User: The target is a glutaredoxin domain-containing protein from Mesangiospermae.

Target sequence: MDKVIMKLASERAVVVFVRSNCGMCHAVTSLLQGELGVNAAVHELDKDPRGRDMERELSRRLGGAAVPAVFVGGSLVGGTNRVMSLHLAGDLVPMLKNAGALWL

Starting minibinder sequence: RKVKAKKIKTRSFVDSNGRRKKIKLIYYIWEDGTYTPMPFAFVFDDKKGEVETIELPIITVPSEGEVDDYLESIIEALK

This is the structural model for those sequences.
């Protein structure tokens, strides 16, 4: 299962694993796509037959809720609070630029 | 009901203890012209460098100005 997640996470500069009925997932994707203009790939676990196994792995890595799980440049950055903390501290945009997910 | 857009408002404020904070509120704009904030907001403490999630009631208001008023009421409660 780890190989499946890492393959998906490496296919784009930013990949977000979500459930389609998740308010925190919508908050993170709204930040990335709406406010920051990132072309993030969104992978909906509730629509993937491997989704339950992927949720278990993501929950283990995050130490809590499995979604949203944000990968930048193929590396797990974190979930909702970590991503929002990085953004509001001014650290998220430089990370996105270094991964080629933002211009300028 | 169909979503027209999702928007984010961010405000900076100083609480009664002199701590600098930021709040982000995400809200839906519906095609019928009404506005629904998410039932949570993110509060950031500049010194801690960490976000706290606060729970909010579900409300729907008829204008963007009322979203601003609501956000200001949340800020006052956090001071």
């Amino acid at each position: 299962m780890d190989k499946v997640i890492m393959k998906l996470a490496s296919e784009r500069a930013v990949v977000v694993f979500v459930r389609s009925n998740c308010g925190m997932c919508h908050a993170v994707t709204s930040l990335l796509q709406g406010e920051l203009g990132v072309n993030a790939a969104v992978h909906e676990l509730d629509k993937d037959p491997r989704g339950r196994d992927m949720e278990r792995e993501l929950s283990r890595r995050l130490g809590g809720a499995a979604v949203p799980a944000v990968f930048v440049g193929g590396s797990l950055v974190g979930g909702t609070n970590r991503v929002m903390s990085l953004h509001l501290a001014g650290d998220l945009v430089p990370m996105l630029k270094n991964a080629g997910a933002l211009w300028l | 009901r169909k979503v027209k857009a999702k928007k984010i408002k961010t405000r900076s404020f100083v609480d009664s203890n002199g701590r600098r904070k930021k709040i982000k509120l995400i809200y839906y704009i519906w095609e019928d012209g009404t506005y629904t904030p998410m039932p949570f907001a993110f509060v950031f403490d500049d010194k801690k460098g960490e976000v706290e999630t606060i729970e909010l009631p579900i409300i729907t208001v008829p204008s963007e100005g009322e979203v601003d008023d609501y956000l200001e009421s949340i800020i006052e409660a956090l001071k």

Reply: All structures and outcomes here come from comparing computed predictions, and none is measured.

User: What happens with F to Y at position 42 and F to W at position 44, in the binder's fourth strand?

Reply: The pair is expected to hurt badly. Binder F42 lies against target M24, A27, T80 and M84, and F44 against target S85, L88 and A89. With both rings enlarged, the binder has no reliable placement, perhaps because of crowding.

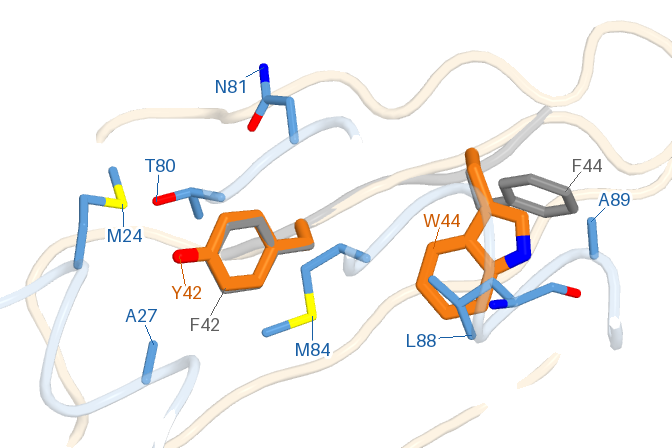
F to Y at position 42 and F to W at position 44 on the earlier pose, with old side chains gray, new ones orange and target residues, including M84 and L88, blue. Here and below, any dashes link polar atoms that lie close in one sampled model; the description keeps to bonds found in a majority of the models.

User: And Y to N at position 28 with V to N at position 51?

Reply: This variant is also expected to hurt badly. In strand 2, Y28 only grazes target H26, while V51 in strand 5 contacts target M84 and S85 and makes a backbone hydrogen bond to the latter. The asparagines leave the pose uncertain, and neither can be singled out.

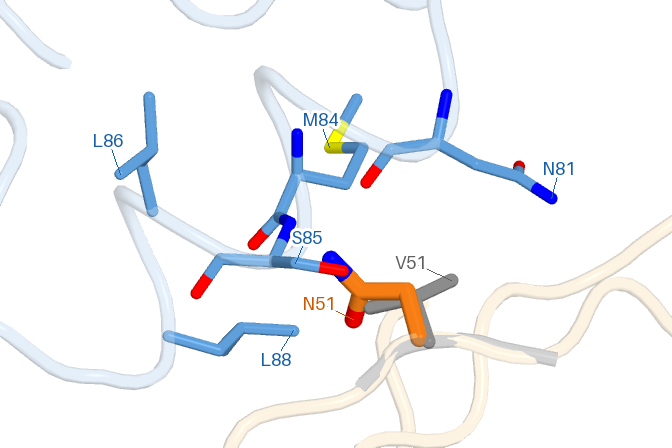
V to N at position 51 on the earlier pose, near target M84 and S85.

User: What about F to Y at position 42 alone?

Reply: Even alone, it is expected to hurt severely, leaving no dependable pose. The added hydroxyl probably fits poorly on the largely nonpolar patch around target M24 and M84.

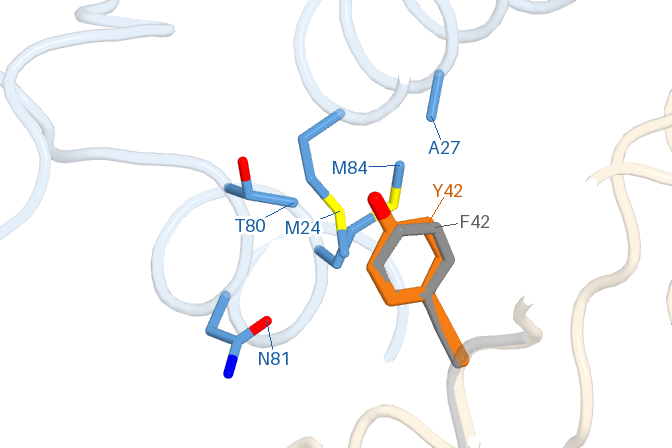
F to Y at position 42 on the earlier pose, near target M24, T80 and M84.

User: How about K to R at position 22 and I to A at position 26, in strand 2?

Reply: Together they are expected to hurt a great deal. Binder K22 contacts target L88 and hydrogen-bonds to its backbone, and I26 rests on target A27. The variant cannot be placed reliably. Alanine may leave a gap, but arginine could also contribute.

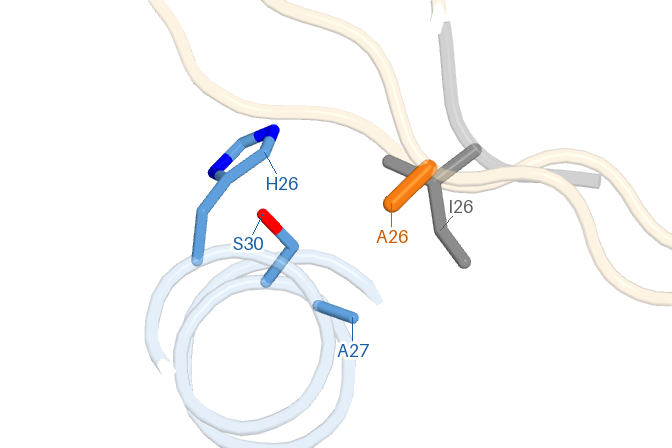
I to A at position 26, near target H26, A27 and S30.

User: What does K to I at position 6, in strand 1, do?

Reply: It is expected to help greatly. Lysine only brushes target H26 and S30, whereas isoleucine sits against both, probably because its branched, nonpolar side chain suits a strand and covers this helix surface. Binder Y28 also gains a hydrogen bond to target H26, though I8 and T53 lose some contact. This becomes the best design so far.

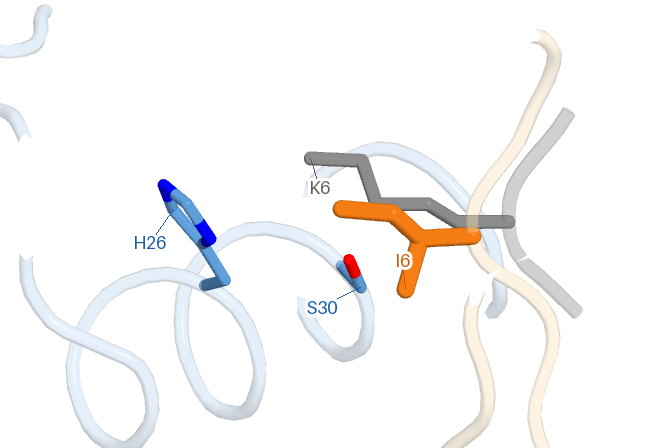
K to I at position 6, beside target H26 and S30.

User: And E to Q at position 50, in strand 5?

Reply: That is expected to hurt badly. Binder E50 hardly reaches target S85, yet glutamine leaves the pose uncertain. The contacts do not explain this.

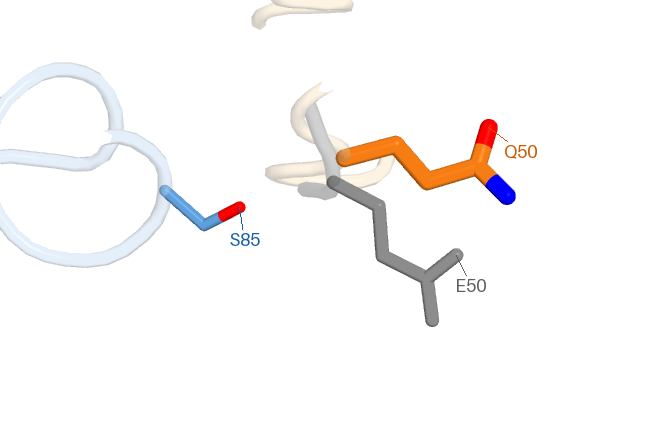
E to Q at position 50 on the earlier pose, near target S85.

User: What about F to V at position 44?

Reply: The mutation is expected to hurt severely, and no reliable pose remains. Valine is probably too short to span target S85, L88 and A89 as the ring does.

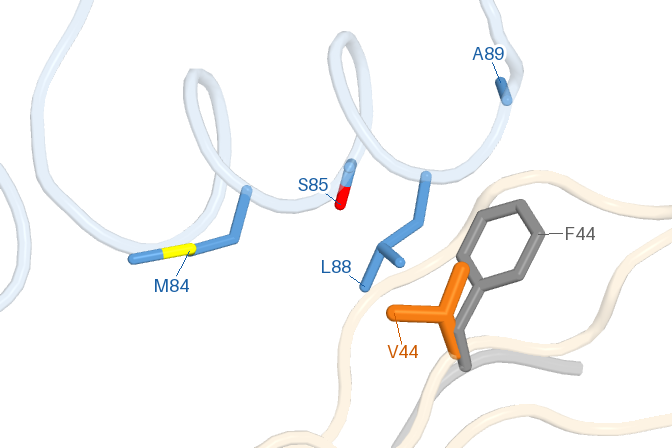
F to V at position 44 on the earlier pose, near target S85, L88 and A89.

User: How does K to Q at position 24, in strand 2, fare?

Reply: It is expected to help. Lysine forms a salt bridge with target E35 and contacts L88, while neutral glutamine only skims target L31, M84, H87 and L88. Binder V51 gains contact with target N81, but I8, K22 and M38 lose some packing, so the contacts offer no clear reason. Q24 joins I6 in the best design so far.

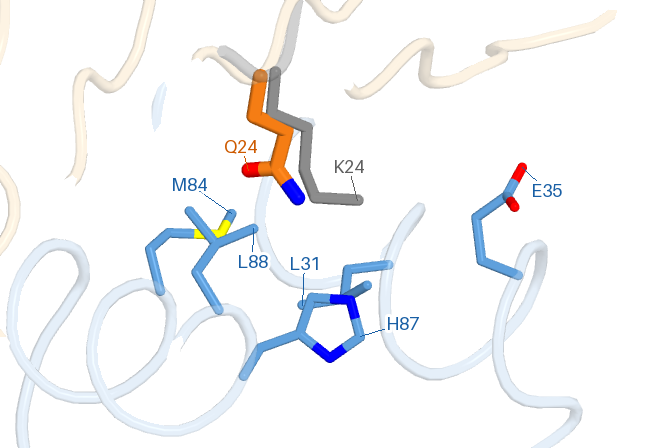
K to Q at position 24, near target L31, E35 and L88.

User: What about I to Y at position 8, in strand 1, with Q to V at position 24?

Reply: This pair is expected to hurt. Tyrosine keeps isoleucine's contacts with target L31 and E35, adding hydrogen bonds to target S30 and the backbone of A27 and L31. Valine settles against target M84 and L88. However, binder K22 loses its hydrogen bond to target L88, which may offset those gains.

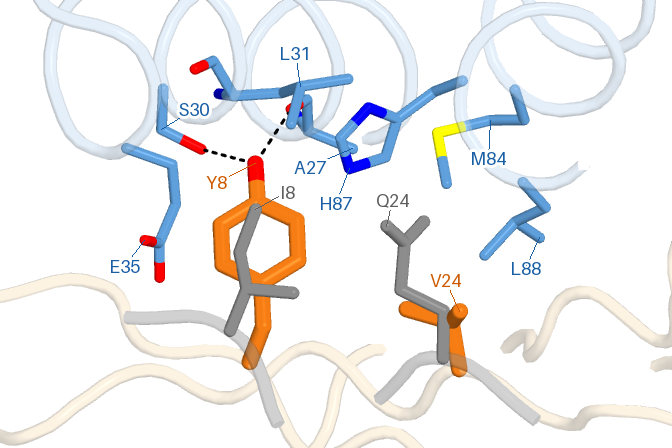
I to Y at position 8 and Q to V at position 24, near target S30, L31, E35 and L88.

User: And F to S at position 44 with E to L at position 50?

Reply: They are expected to hurt badly, with no trustworthy pose. Small, polar serine probably cannot replace the ring against target L88 and A89, though losing the peripheral glutamate may matter too.

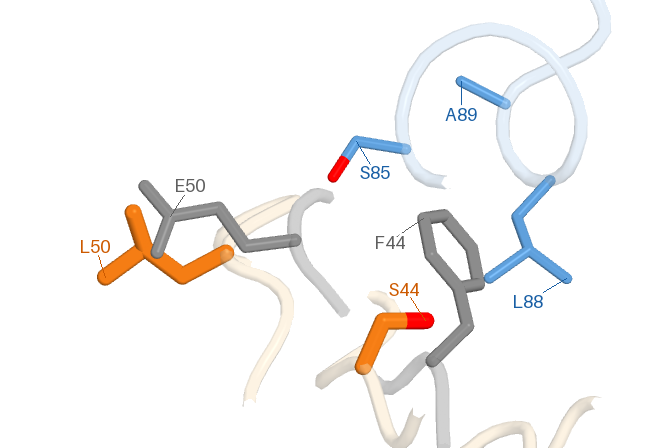
F to S at position 44 and E to L at position 50, near target S85, L88 and A89.

User: What of Q to K at position 24 with Y to L at position 28?

Reply: This variant is expected to hurt greatly, and its placement is uncertain. Leucine cannot make the hydrogen bond from binder Y28 to target H26. Since the otherwise identical design with K24 and Y28 holds a pose, losing tyrosine is the likelier cause.

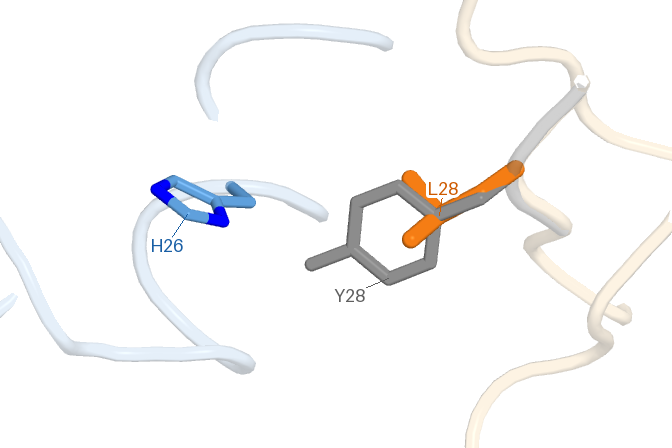
Y to L at position 28 on the earlier pose, beside target H26.

User: How about I to S at position 8 and I to F at position 26?

Reply: The combination is expected to help. Serine trades packing against target L31 and E35 for a hydrogen bond to E35. Where I26 meets only target A27, phenylalanine also reaches S30, L31 and M84, plausibly filling space between the helices. Hydrogen bonds also form from binder Q24 to target E35 and from the binder's I6 backbone to target S30. Neither mutation is isolated, and both enter the best design so far.

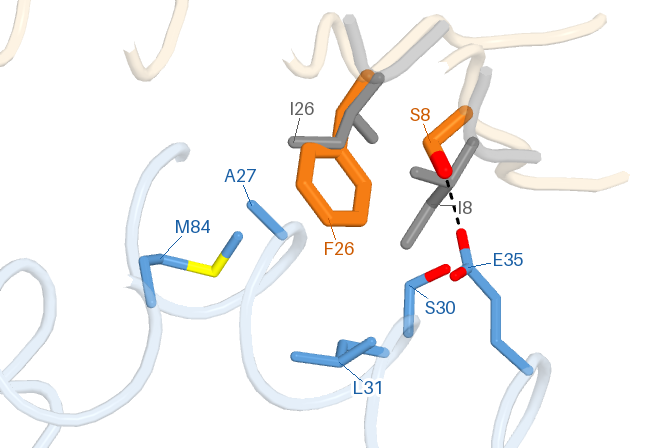
I to F at position 26 and I to S at position 8, near target A27, L31, E35 and M84.

User: What about K to M at position 22 with F to I at position 40, in strand 4?

Reply: These are expected to hurt severely. Methionine contacts target M84, H87 and L88 but lacks lysine's hydrogen bond. Binder F40 covers target G23, M24 and A27, whereas isoleucine finds no lasting contact. The binder shifts, gaining hydrogen bonds through S8 and T10 but pulling I6 off target H26 and S30.

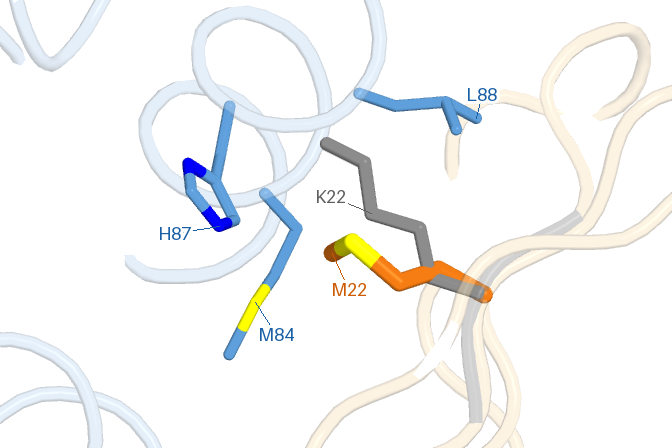
K to M at position 22, with the old binder overlaid on the new pose, near target M84, H87 and L88.

User: And M to R at position 38, in a loop?

Reply: Arginine is expected to hurt badly. Methionine lies against target H26 and A27, while arginine merely grazes target G23, suggesting that a charged side chain suits this spot poorly. Binder I6 and Q24 also lose their hydrogen bonds to the target.

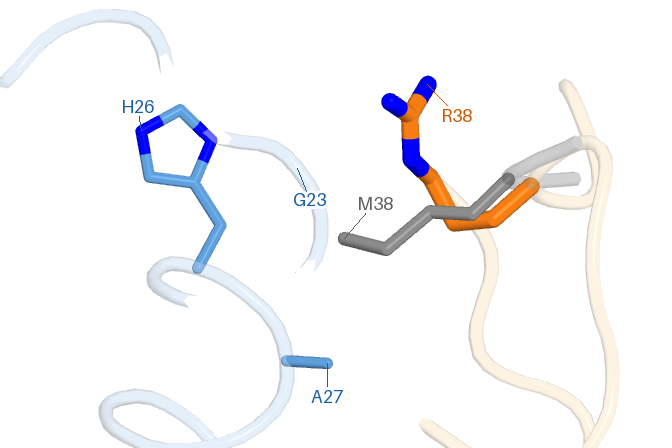
M to R at position 38, near target G23, H26 and A27.

User: What happens with F to Q at position 26 and V to A at position 51?

Reply: The pair is expected to hurt greatly. Glutamine touches target A27 and hydrogen-bonds to its backbone, but gives up the ring's contacts with S30, L31 and M84. Binder I6 and Q24 lose hydrogen bonds too. Alanine keeps valine's contacts, so the missing ring is a plausible cause, though not an isolated one.

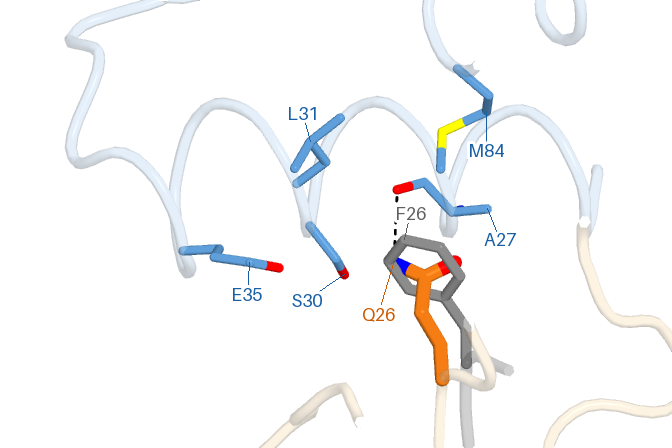
F to Q at position 26, near target A27, L31 and M84.

User: How about T to V at position 53, in strand 5?

Reply: It is expected to make little difference. A hydrogen bond to target N81 gives way to nonpolar contact with target M24, apparently an even trade between similarly shaped side chains. T53 stays.

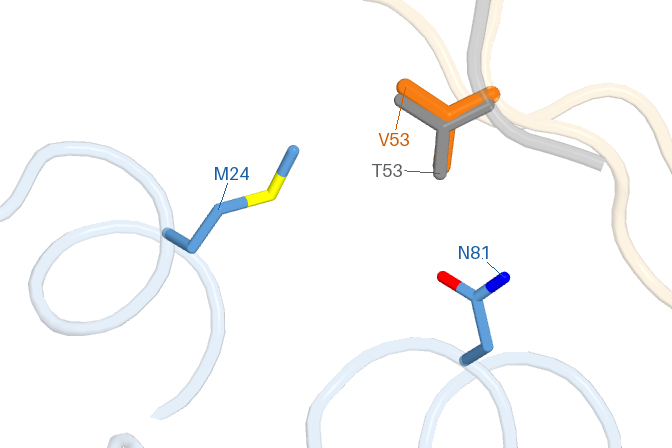
T to V at position 53, near target M24 and N81.

User: And E to T at position 50?

Reply: No real change is expected, so E50 stays. Both side chains only brush target S85. The charge therefore seems dispensable here, leaving glutamine's effect in the earlier design unexplained.

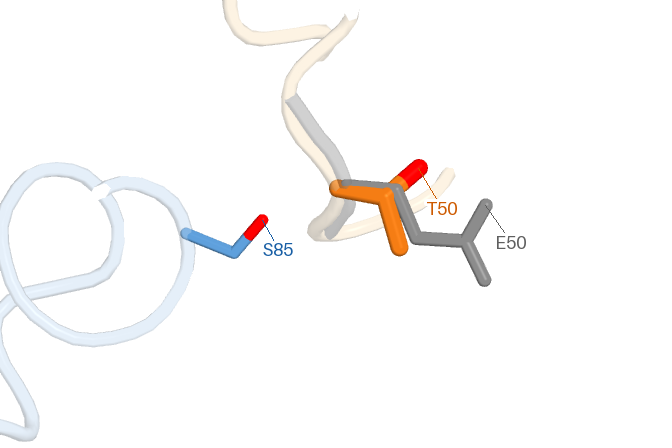
E to T at position 50, near target S85.

User: What does Q to A at position 24 do?

Reply: This is expected to be about neutral. The hydrogen bond to target E35 disappears, as does the one from binder I6 to target S30. New contacts of alanine with target L88 and binder V51 with target N81 may compensate. Q24 is kept.

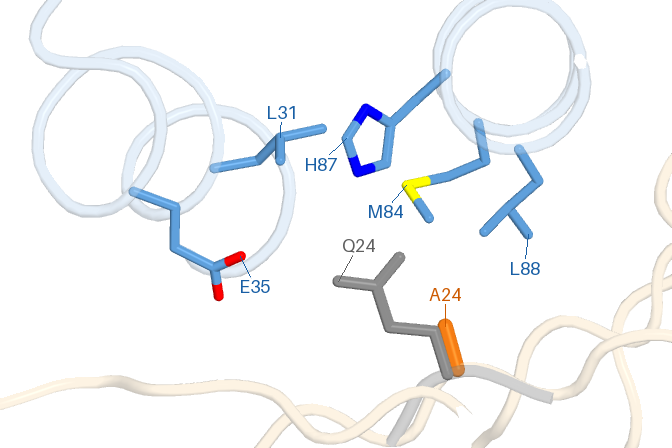
Q to A at position 24, near target E35 and L88.

User: What about F to D at position 42 and F to E at position 44?

Reply: They are expected to hurt severely. The rings cover target M24, T80, M84, S85, L88 and A89, and with acids in their place no reliable pose emerges. Burying charges on this mostly nonpolar surface is probably costly.

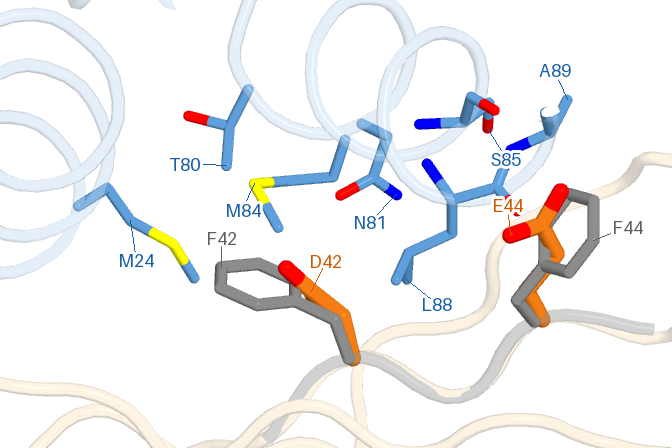
F to D at position 42 and F to E at position 44 on the earlier pose, near target M24, M84 and L88.

User: Which design is best overall?

Reply: The one with K to I at position 6, I to S at position 8, K to Q at position 24 and I to F at position 26. Together these are expected to help greatly over the start, and the interface is predicted with confidence.

Its sequence: RKVKAIKSKTRSFVDSNGRRKKIQLFYYIWEDGTYTPMPFAFVFDDKKGEVETIELPIITVPSEGEVDDYLESIIEALK

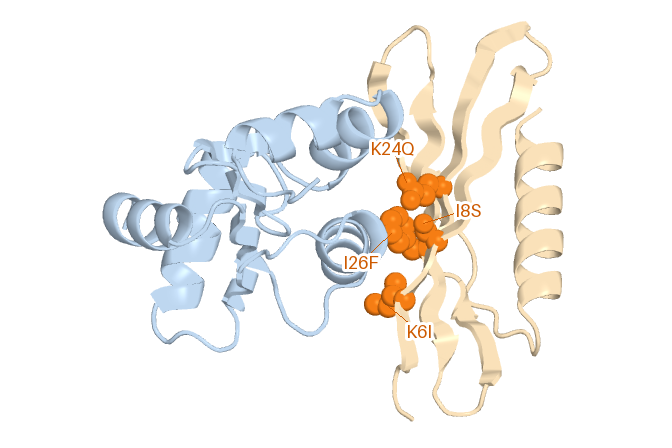
The whole final complex, with the target pale blue, the binder pale orange and side chains that differ from the start as orange spheres.

User: What does this target want from a binder?

Reply: The predictions favor strands that lay nonpolar side chains across the target's helices. Binder F26, F40, F42 and F44 form the center, covering target M24, A27, L31, M84 and L88. Beside them, binder I6 and M38 supply nonpolar contact with target H26, and V51 with target M84 and S85.

Around the rim, they favor hydrogen-bonding side chains: binder K22 to the target's L88 backbone, Y28 to target H26 and S8 to target E35. There is some freedom at binder positions 24 (glutamine or alanine), 50 (glutamate or threonine) and 53 (threonine or valine).

They disfavor tyrosine at binder position 42, a small side chain at 44, acids replacing those two rings, arginine at 38, and lysine at 6 or 24. An extra hydrogen bond or salt bridge does not by itself mean stronger predicted binding.